The starting design is a 94-residue helical minibinder, modelled against the strands and loops of its target, an SH3 domain-containing protein.

Target sequence: MEYKVVKEYQDAPDSPIQVVTGEVLDFVEESDPKGDWANWVLCRGNNKQGWVPKQILDIDAGAVTVLEDYTAVEHSLKLGEQVVKIYELNGWIWCRKLDSSEQEAWAPLNHLVSI

Starting binder sequence: QSEIEKIAAVILRAVKKEVKSLKKAEVENMSKEEAKKLIKKVLKKIKPYIEKLLKEFGLDEKLYDELAKKALRLGMKLVELYKKRPQFPAKDNQ

Backbone model:
Amino acid sequence: MEYKVVKEYQDAPDSPIQVVTGEVLDFVEESDPKGDWANWVLCRGNNKQGWVPKQILDIDAGAVTVLEDYTAVEHSLKLGEQVVKIYELNGWIWCRKLDSSEQEAWAPLNHLVSI
Amino acid sequence: QSEIEKIAAVILRAVKKEVKSLKKAEVENMSKEEAKKLIKKVLKKIKPYIEKLLKEFGLDEKLYDELAKKALRLGMKLVELYKKRPQFPAKDNQ
């Protein structure tokens, strides 16, 4: 399914978090359940921090255990760019740009319209 | 990461490897009891190896029981995750 960028997105983090199965990190906070991007958890580890989908975490007593490998790489999006959705999670899509780029990354769904 | 956490990760990765080897239709149709039996079979298979690791790190081999209970719970969550079909992005960094 293809989407068109209708709102610019330039807030991609410089050092997106990457985690592997079995890794234990600190639980920092959960995203606002009433916000645009519910079900994300801010995790902090050795020299890394970032938002990870709650679905791949086991949260226990201030710590999280990672159930599945994950990377938080995000696209930068300019108005009028098009992307192909690979899958959708928690208000974001994992997607590839139609400009012949092979790079896959996250894009916020509320910056996109289906076409 | 503590030695106990490293051993727990080894156990969870062994469970994940077994669950990941299943065909998509097998996972989608797997009952809770079938999933529990699958995971317990993996845990039983790796038990002597994990007890050896515990001993090598100077830890009580009886910690295996606690680690296996946690791995069963986490493995059940992993099966449920795979039933829902999202493929999470990952790097080959293991």

All structures here, and all judgments of whether an edit strengthens, weakens or maintains binding, come from computation rather than measurement.

Binder helix 1 runs along target T21, G22 and V24, and its K16 forms salt bridges with target E68 and D69. Helix 4 sets L74 and L78 against target L67, while its R73 and K77 pair with target D58. Binder residues 87 to 90, in helix 5, meet a surface that includes target Y70, Y87, L89 and W94. This design is the initial running best, and each edit is made on whichever design holds that place.

The first design carries F88->Y in helix 5 and is predicted to leave binding about the same. The phenylalanine lies against target P53, I56, E68 and L89, whereas the tyrosine finds no stable partner. The contacts do not explain why this loss is tolerated. The edit is not kept.

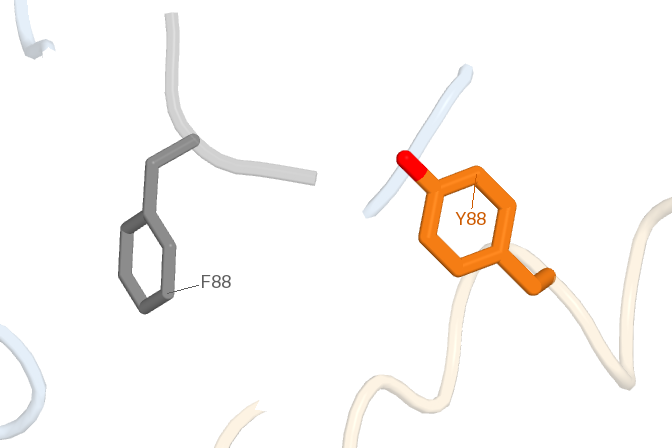
F88->Y with the old binder overlaid on the new pose, the old side chain gray and the new one orange; target residues, blue in close-ups, are too distant to appear here. Each close-up shows one of several predicted models, with close polar atoms joined by dashes; only those that persist from model to model count as bonds in the text.

Next door, Q87->F is predicted to improve binding. The glutamine makes a backbone hydrogen bond to target Y87, while the phenylalanine rests against target I86, Y87 and W94. A nonpolar ring suits these aliphatic and aromatic neighbours, and covering them probably outweighs the loss of contact between binder K77 and target L67. This design becomes the running best.

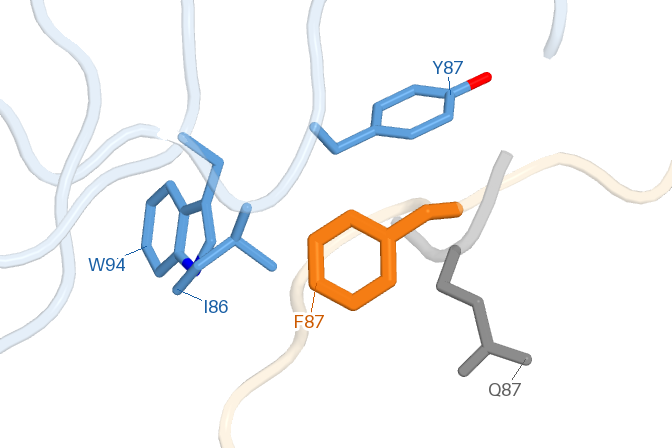
Q87->F with target I86, Y87 and W94.

In helix 1, A9->L is computed to be strongly unfavorable. The alanine sits against target G22, where the absence of a side chain allows a close approach. Leucine only grazes target T21 and G22, and binder E5 and R13 lose their packing. Binder K16 gains a hydrogen bond to the backbone of target L67 but loses its salt bridge to D69. The extra bulk seems to unseat the helix, and A9 stays.

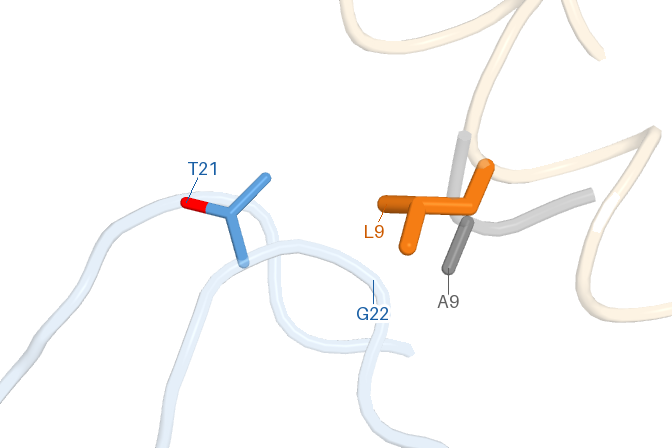
A9->L beside target T21 and G22.

The predicted effect of K16->R, further along helix 1, is neutral. Arginine reproduces the lysine's hydrogen bond and packing with target T21 and its salt bridges with E68 and D69, although binder Y82 stops packing against E68. Either long, positive side chain appears to serve this acidic loop. The running best keeps lysine.

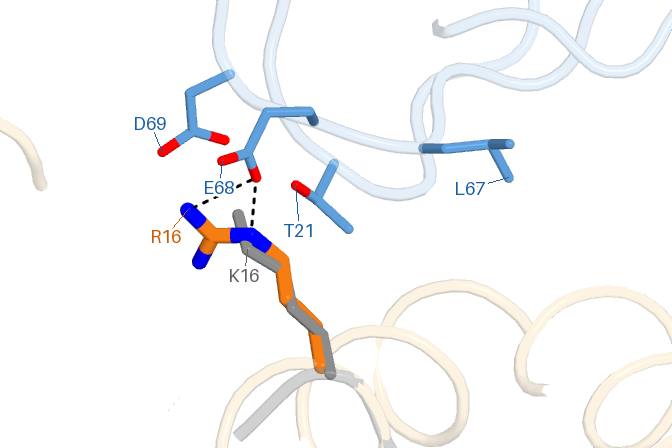
K16->R with target T21, L67, E68 and D69.

L74->F, in helix 4, is expected to reduce affinity sharply. The leucine fits against target D58 and L67, but with phenylalanine the binder cannot be placed reliably on the target. A rigid ring may be too large for this spot, though there are no dependable new contacts to confirm that. The edit is dropped.

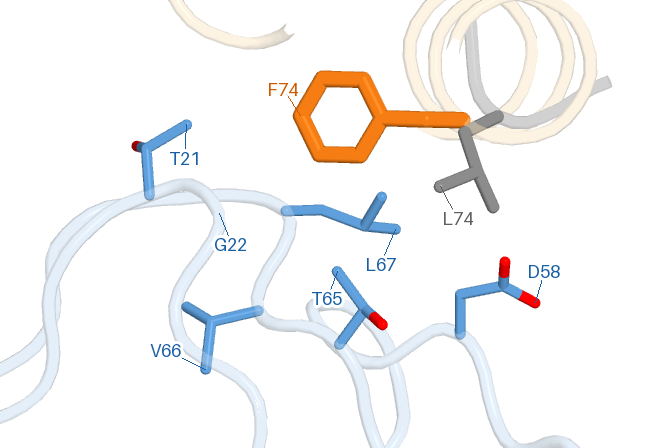
L74->F among target residues including D58, T65, V66 and L67.

A design with L81->Y, also in helix 4, is predicted to impair binding. The leucine touches target Q55, and the tyrosine reaches I56 as well, but the binder shifts. Its L12 and K77 gain contacts, while its F87 leaves target Y87 and W94 and its F88 leaves P53. The local gain is apparently paid for with more valuable packing in helix 5, so L81 remains.

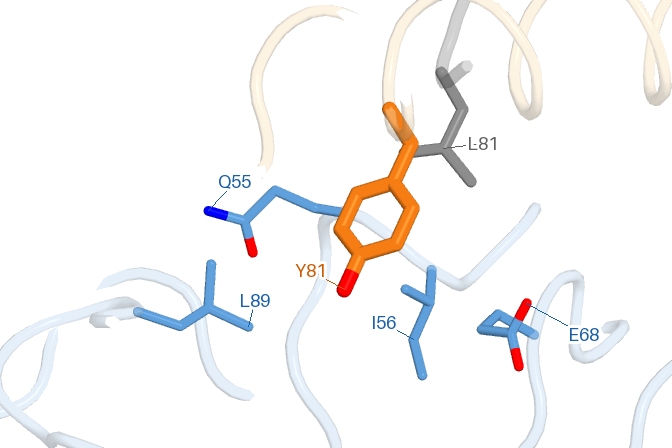
L81->Y with target Q55, I56, E68 and L89.

Back in helix 5, the predicted effect of F88->V is negative. In the running best, the phenylalanine spans target P53, Q55, I56, E68, Y70 and L89. Valine holds on to none of them, plausibly because it is too short. Its neighbours suffer too, with binder F87 losing target W94 and binder P89 losing target Y70. Phenylalanine is retained.

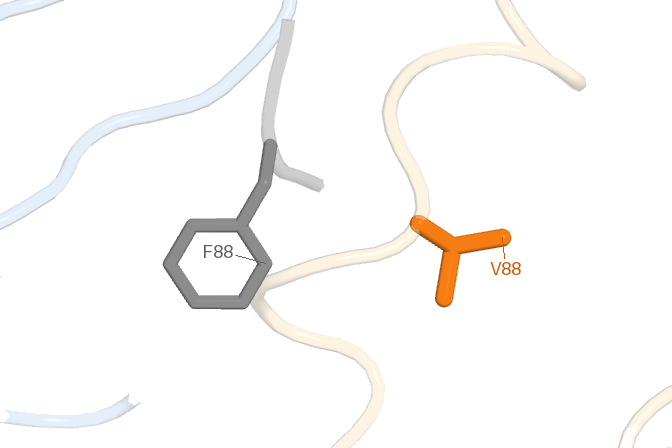
F88->V with the old binder overlaid on the new pose and no target residue near enough to draw.

L12->H, in helix 1, is computed to be highly unfavorable. The leucine leans on target T21, and the histidine design yields no trustworthy arrangement of the complex. A polar ring may be a poor substitute for an aliphatic side chain beside the threonine, but that reading is tentative. The running best is unchanged.

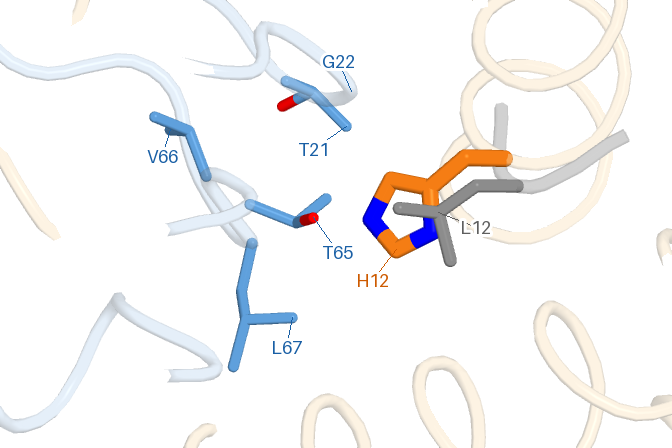
L12->H with target T21, G22, T65, V66 and L67.

With F88->K, the design is expected to have reduced affinity. Lysine gives up the ring's broad footprint and merely brushes target I86 and Y87. The binder shifts, and although its L81 gains target I56, its F87 and P89 again lose W94 and Y70. A flexible, charged chain seems unable to stand in for the ring, even with acidic target E68 bordering the site. The edit is set aside.

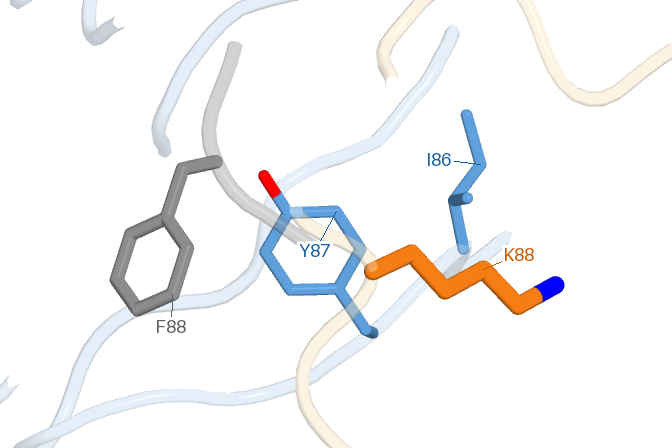
F88->K near target I86 and Y87, with the old binder overlaid on the new pose.

In the loop after helix 5, K91->Y is predicted to impair binding. Both side chains lie against target Q18, so the contacts offer no explanation. Removing a positive charge near an acidic target could contribute. K91 stays.

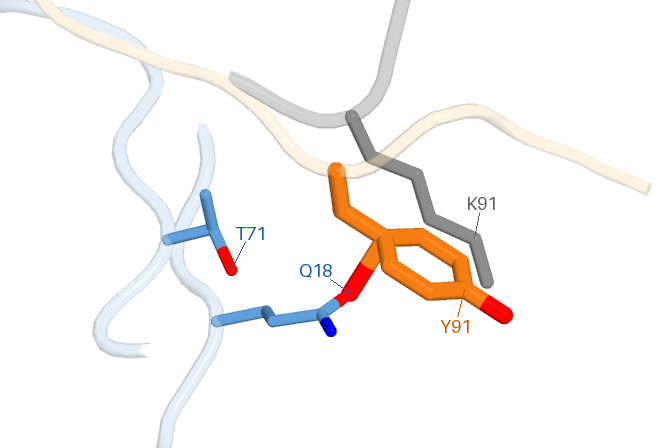
K91->Y with target Q18 and T71.

F88->Y, now made in a binder that carries F87, is computed to be unfavorable. Tyrosine keeps target I56, E68 and L89 but gives up P53, Q55 and Y70. Binder K77 regains target L67, while binder F87 loses W94. Since the same edit is neutral in the starting design, the cost may lie partly in disturbing the neighbouring ring, which that design lacks. The running best keeps F88.

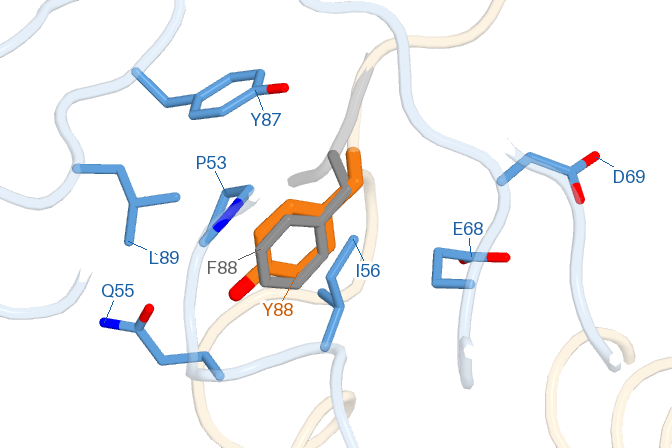
F88->Y among target residues including P53, Q55, I56, E68 and L89.

For A90->K, in helix 5, the predicted effect is negative. Alanine touches target D69, and lysine keeps that contact while adding packing and a salt bridge with E68. These gains do not account for the outcome. Target E68 already pairs with binder K16, so another charge may not repay the cost of ordering and desolvating a long side chain. The edit is not carried forward.

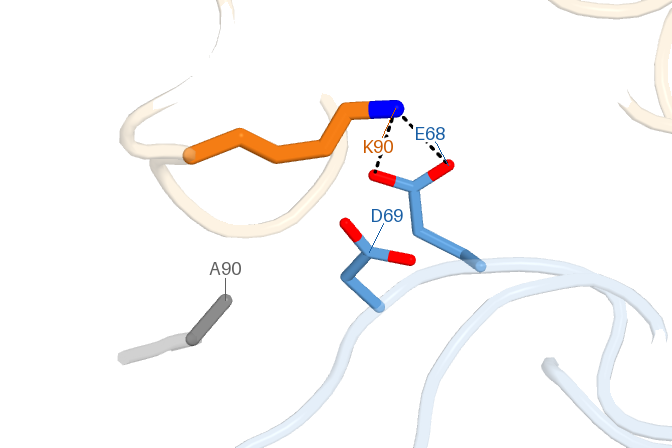
A90->K with target E68 and D69, the old binder overlaid on the new pose.

One position earlier, P89->M is expected to enhance affinity. The proline contacts target Y70, T71, W94 and W106 and shares a backbone hydrogen bond with T71, yet methionine has no lasting contact at all. The gains lie elsewhere: binder K20 forms a salt bridge with target E68, and binder R85 settles against target Q55 and L89, while binder Y82, F88 and A90 each lose some packing. Replacing proline relaxes a backbone constraint, which may let this segment seat differently. This design becomes the running best, carrying F87 and M89.

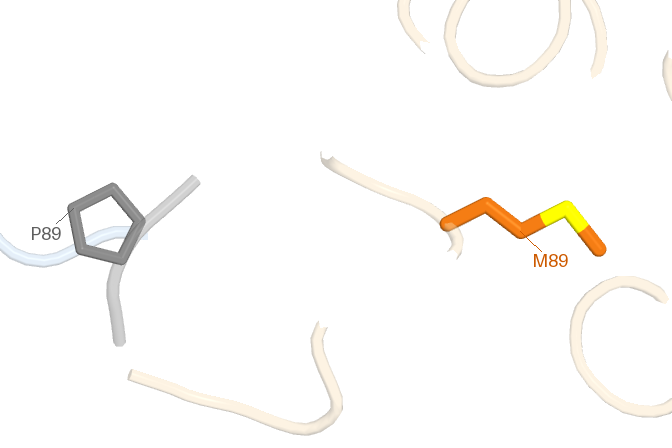
P89->M with the old binder overlaid on the new pose and no target residue within drawing range.

R85->G, in the loop before helix 5, is predicted to impair binding severely. The arginine lies along target Q55, Y87 and L89 and hydrogen bonds to Y87. Glycine maintains none of this, and a new contact between binder F87 and target L89 does not compensate. Lost side-chain surface and a more flexible loop are both likely costs. R85 is kept.

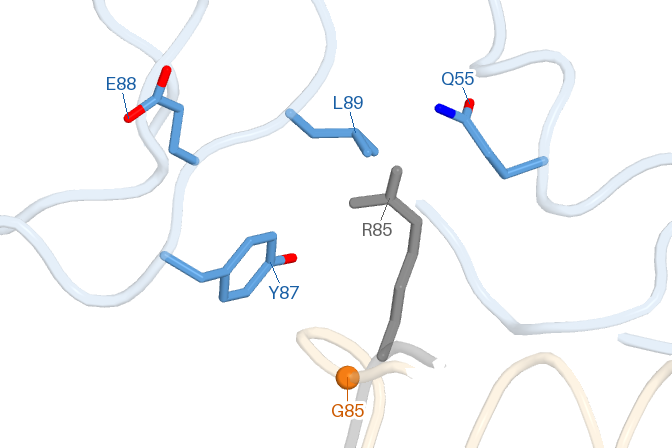
R85->G with target Q55, Y87, E88 and L89.

Repeated on the present running best, K16->R is computed to be neutral. The hydrogen bond and packing with target T21 persist, as do the salt bridges with E68 and D69. This again suggests that charge and reach matter more here than the shape of the charged group. Lysine remains.

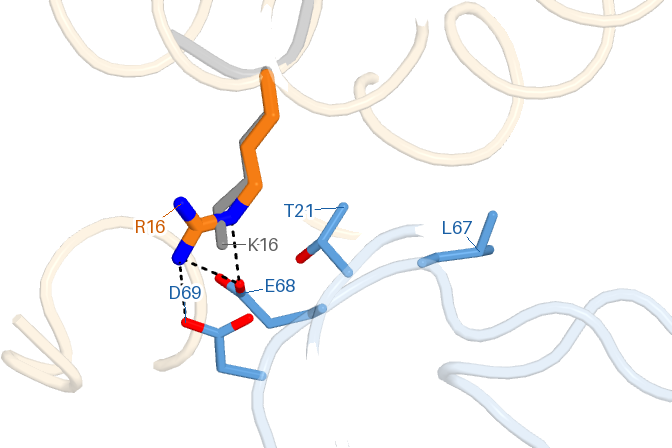
K16->R beside target T21, L67, E68 and D69.

The design with R85->Y is expected to have about the same affinity. Tyrosine still covers target Q55 and L89, and it hydrogen bonds to Q55 while letting go of target Y87. Set beside the glycine result, this implies that the position needs a large side chain able to pack and hydrogen bond, but not necessarily a charge. The edit is not adopted.

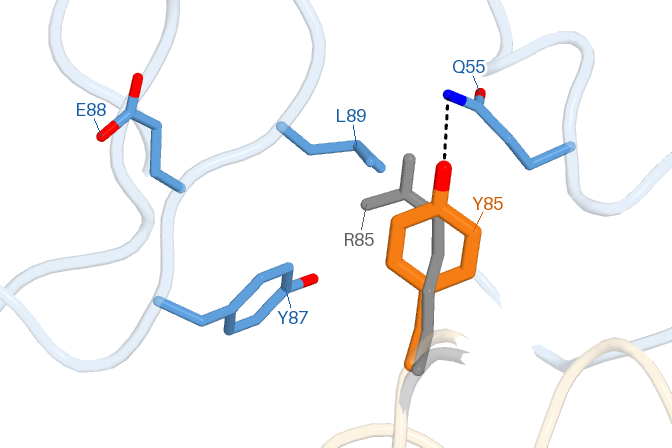
R85->Y with target Q55, Y87, E88 and L89.

Near the start of helix 1, E5->Q has no appreciable predicted effect. Glutamate and glutamine are similar in size, and both rest on target V24. The contact probably depends on their shared methylene groups rather than on charge. E5 stays.

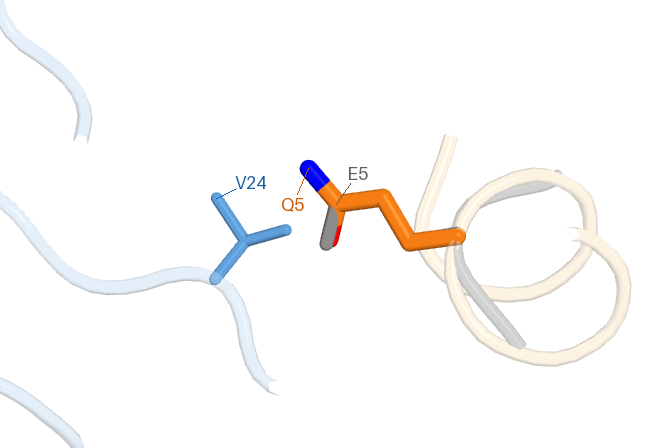
E5->Q against target V24.

In helix 5, F87->Y is predicted to preserve binding. The binder's new tyrosine keeps the phenylalanine's contacts with target I86 and Y87, though not with W94. An aromatic ring on this patch seems to be the main requirement, and losing W94 is not always costly by itself. The running best retains F87.

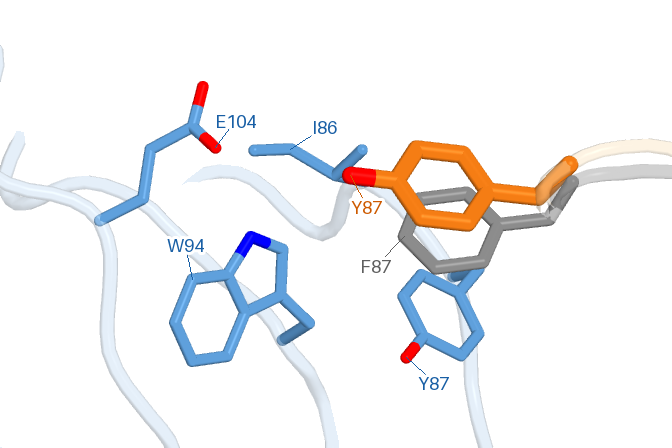
F87->Y with target I86, Y87, W94 and E104.

A9->V, in helix 1, is expected to reduce affinity greatly. Valine touches target G22 as alanine does, but binder E5 comes away from target V24, and a new contact between binder N93 and target D69 brings no rescue. As with leucine, added bulk probably prevents the helix from lying close. The edit is discarded.

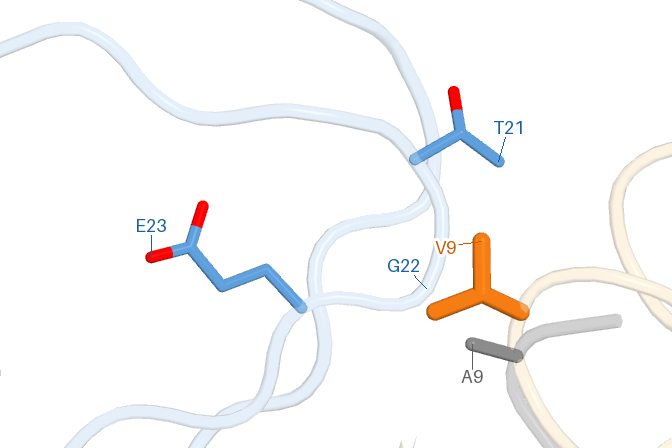
A9->V with target T21, G22 and E23.

The best design overall combines Q87->F and P89->M. It is predicted to bind far better than the starting design, and its interface is modelled with confidence.

Final binder sequence: QSEIEKIAAVILRAVKKEVKSLKKAEVENMSKEEAKKLIKKVLKKIKPYIEKLLKEFGLDEKLYDELAKKALRLGMKLVELYKKRPFFMAKDNQ

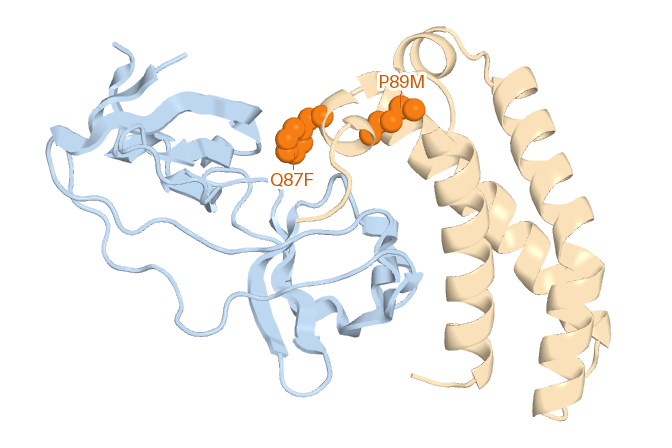
The whole final complex, with the target pale blue, the binder pale orange and the side chains changed by Q87->F and P89->M shown as orange spheres.

The predictions favor a binder whose helix 1 lies close against target T21 and G22. That calls for a small residue at binder position 9, leucine rather than histidine at 12, and lysine or arginine at 16 to pair with target E68 and D69, while position 5 accepts glutamate or glutamine. On helix 4, they favor leucine over the aromatic residues tried at 74 and 81. Binder R73 and K77 pair with target D58, and binder L78 covers L67, though no edit tests them.

Around helix 5, the predictions favor arginine or tyrosine at binder position 85, an aromatic ring at 87 against target I86 and Y87, and phenylalanine beside it at 88. Methionine is preferred to proline at 89, apparently for its indirect effect on other contacts, and alanine at 90 and lysine at 91 fare better than the replacements tried. The changes to avoid most are added bulk at binder positions 9 and 74, histidine at 12 and glycine at 85.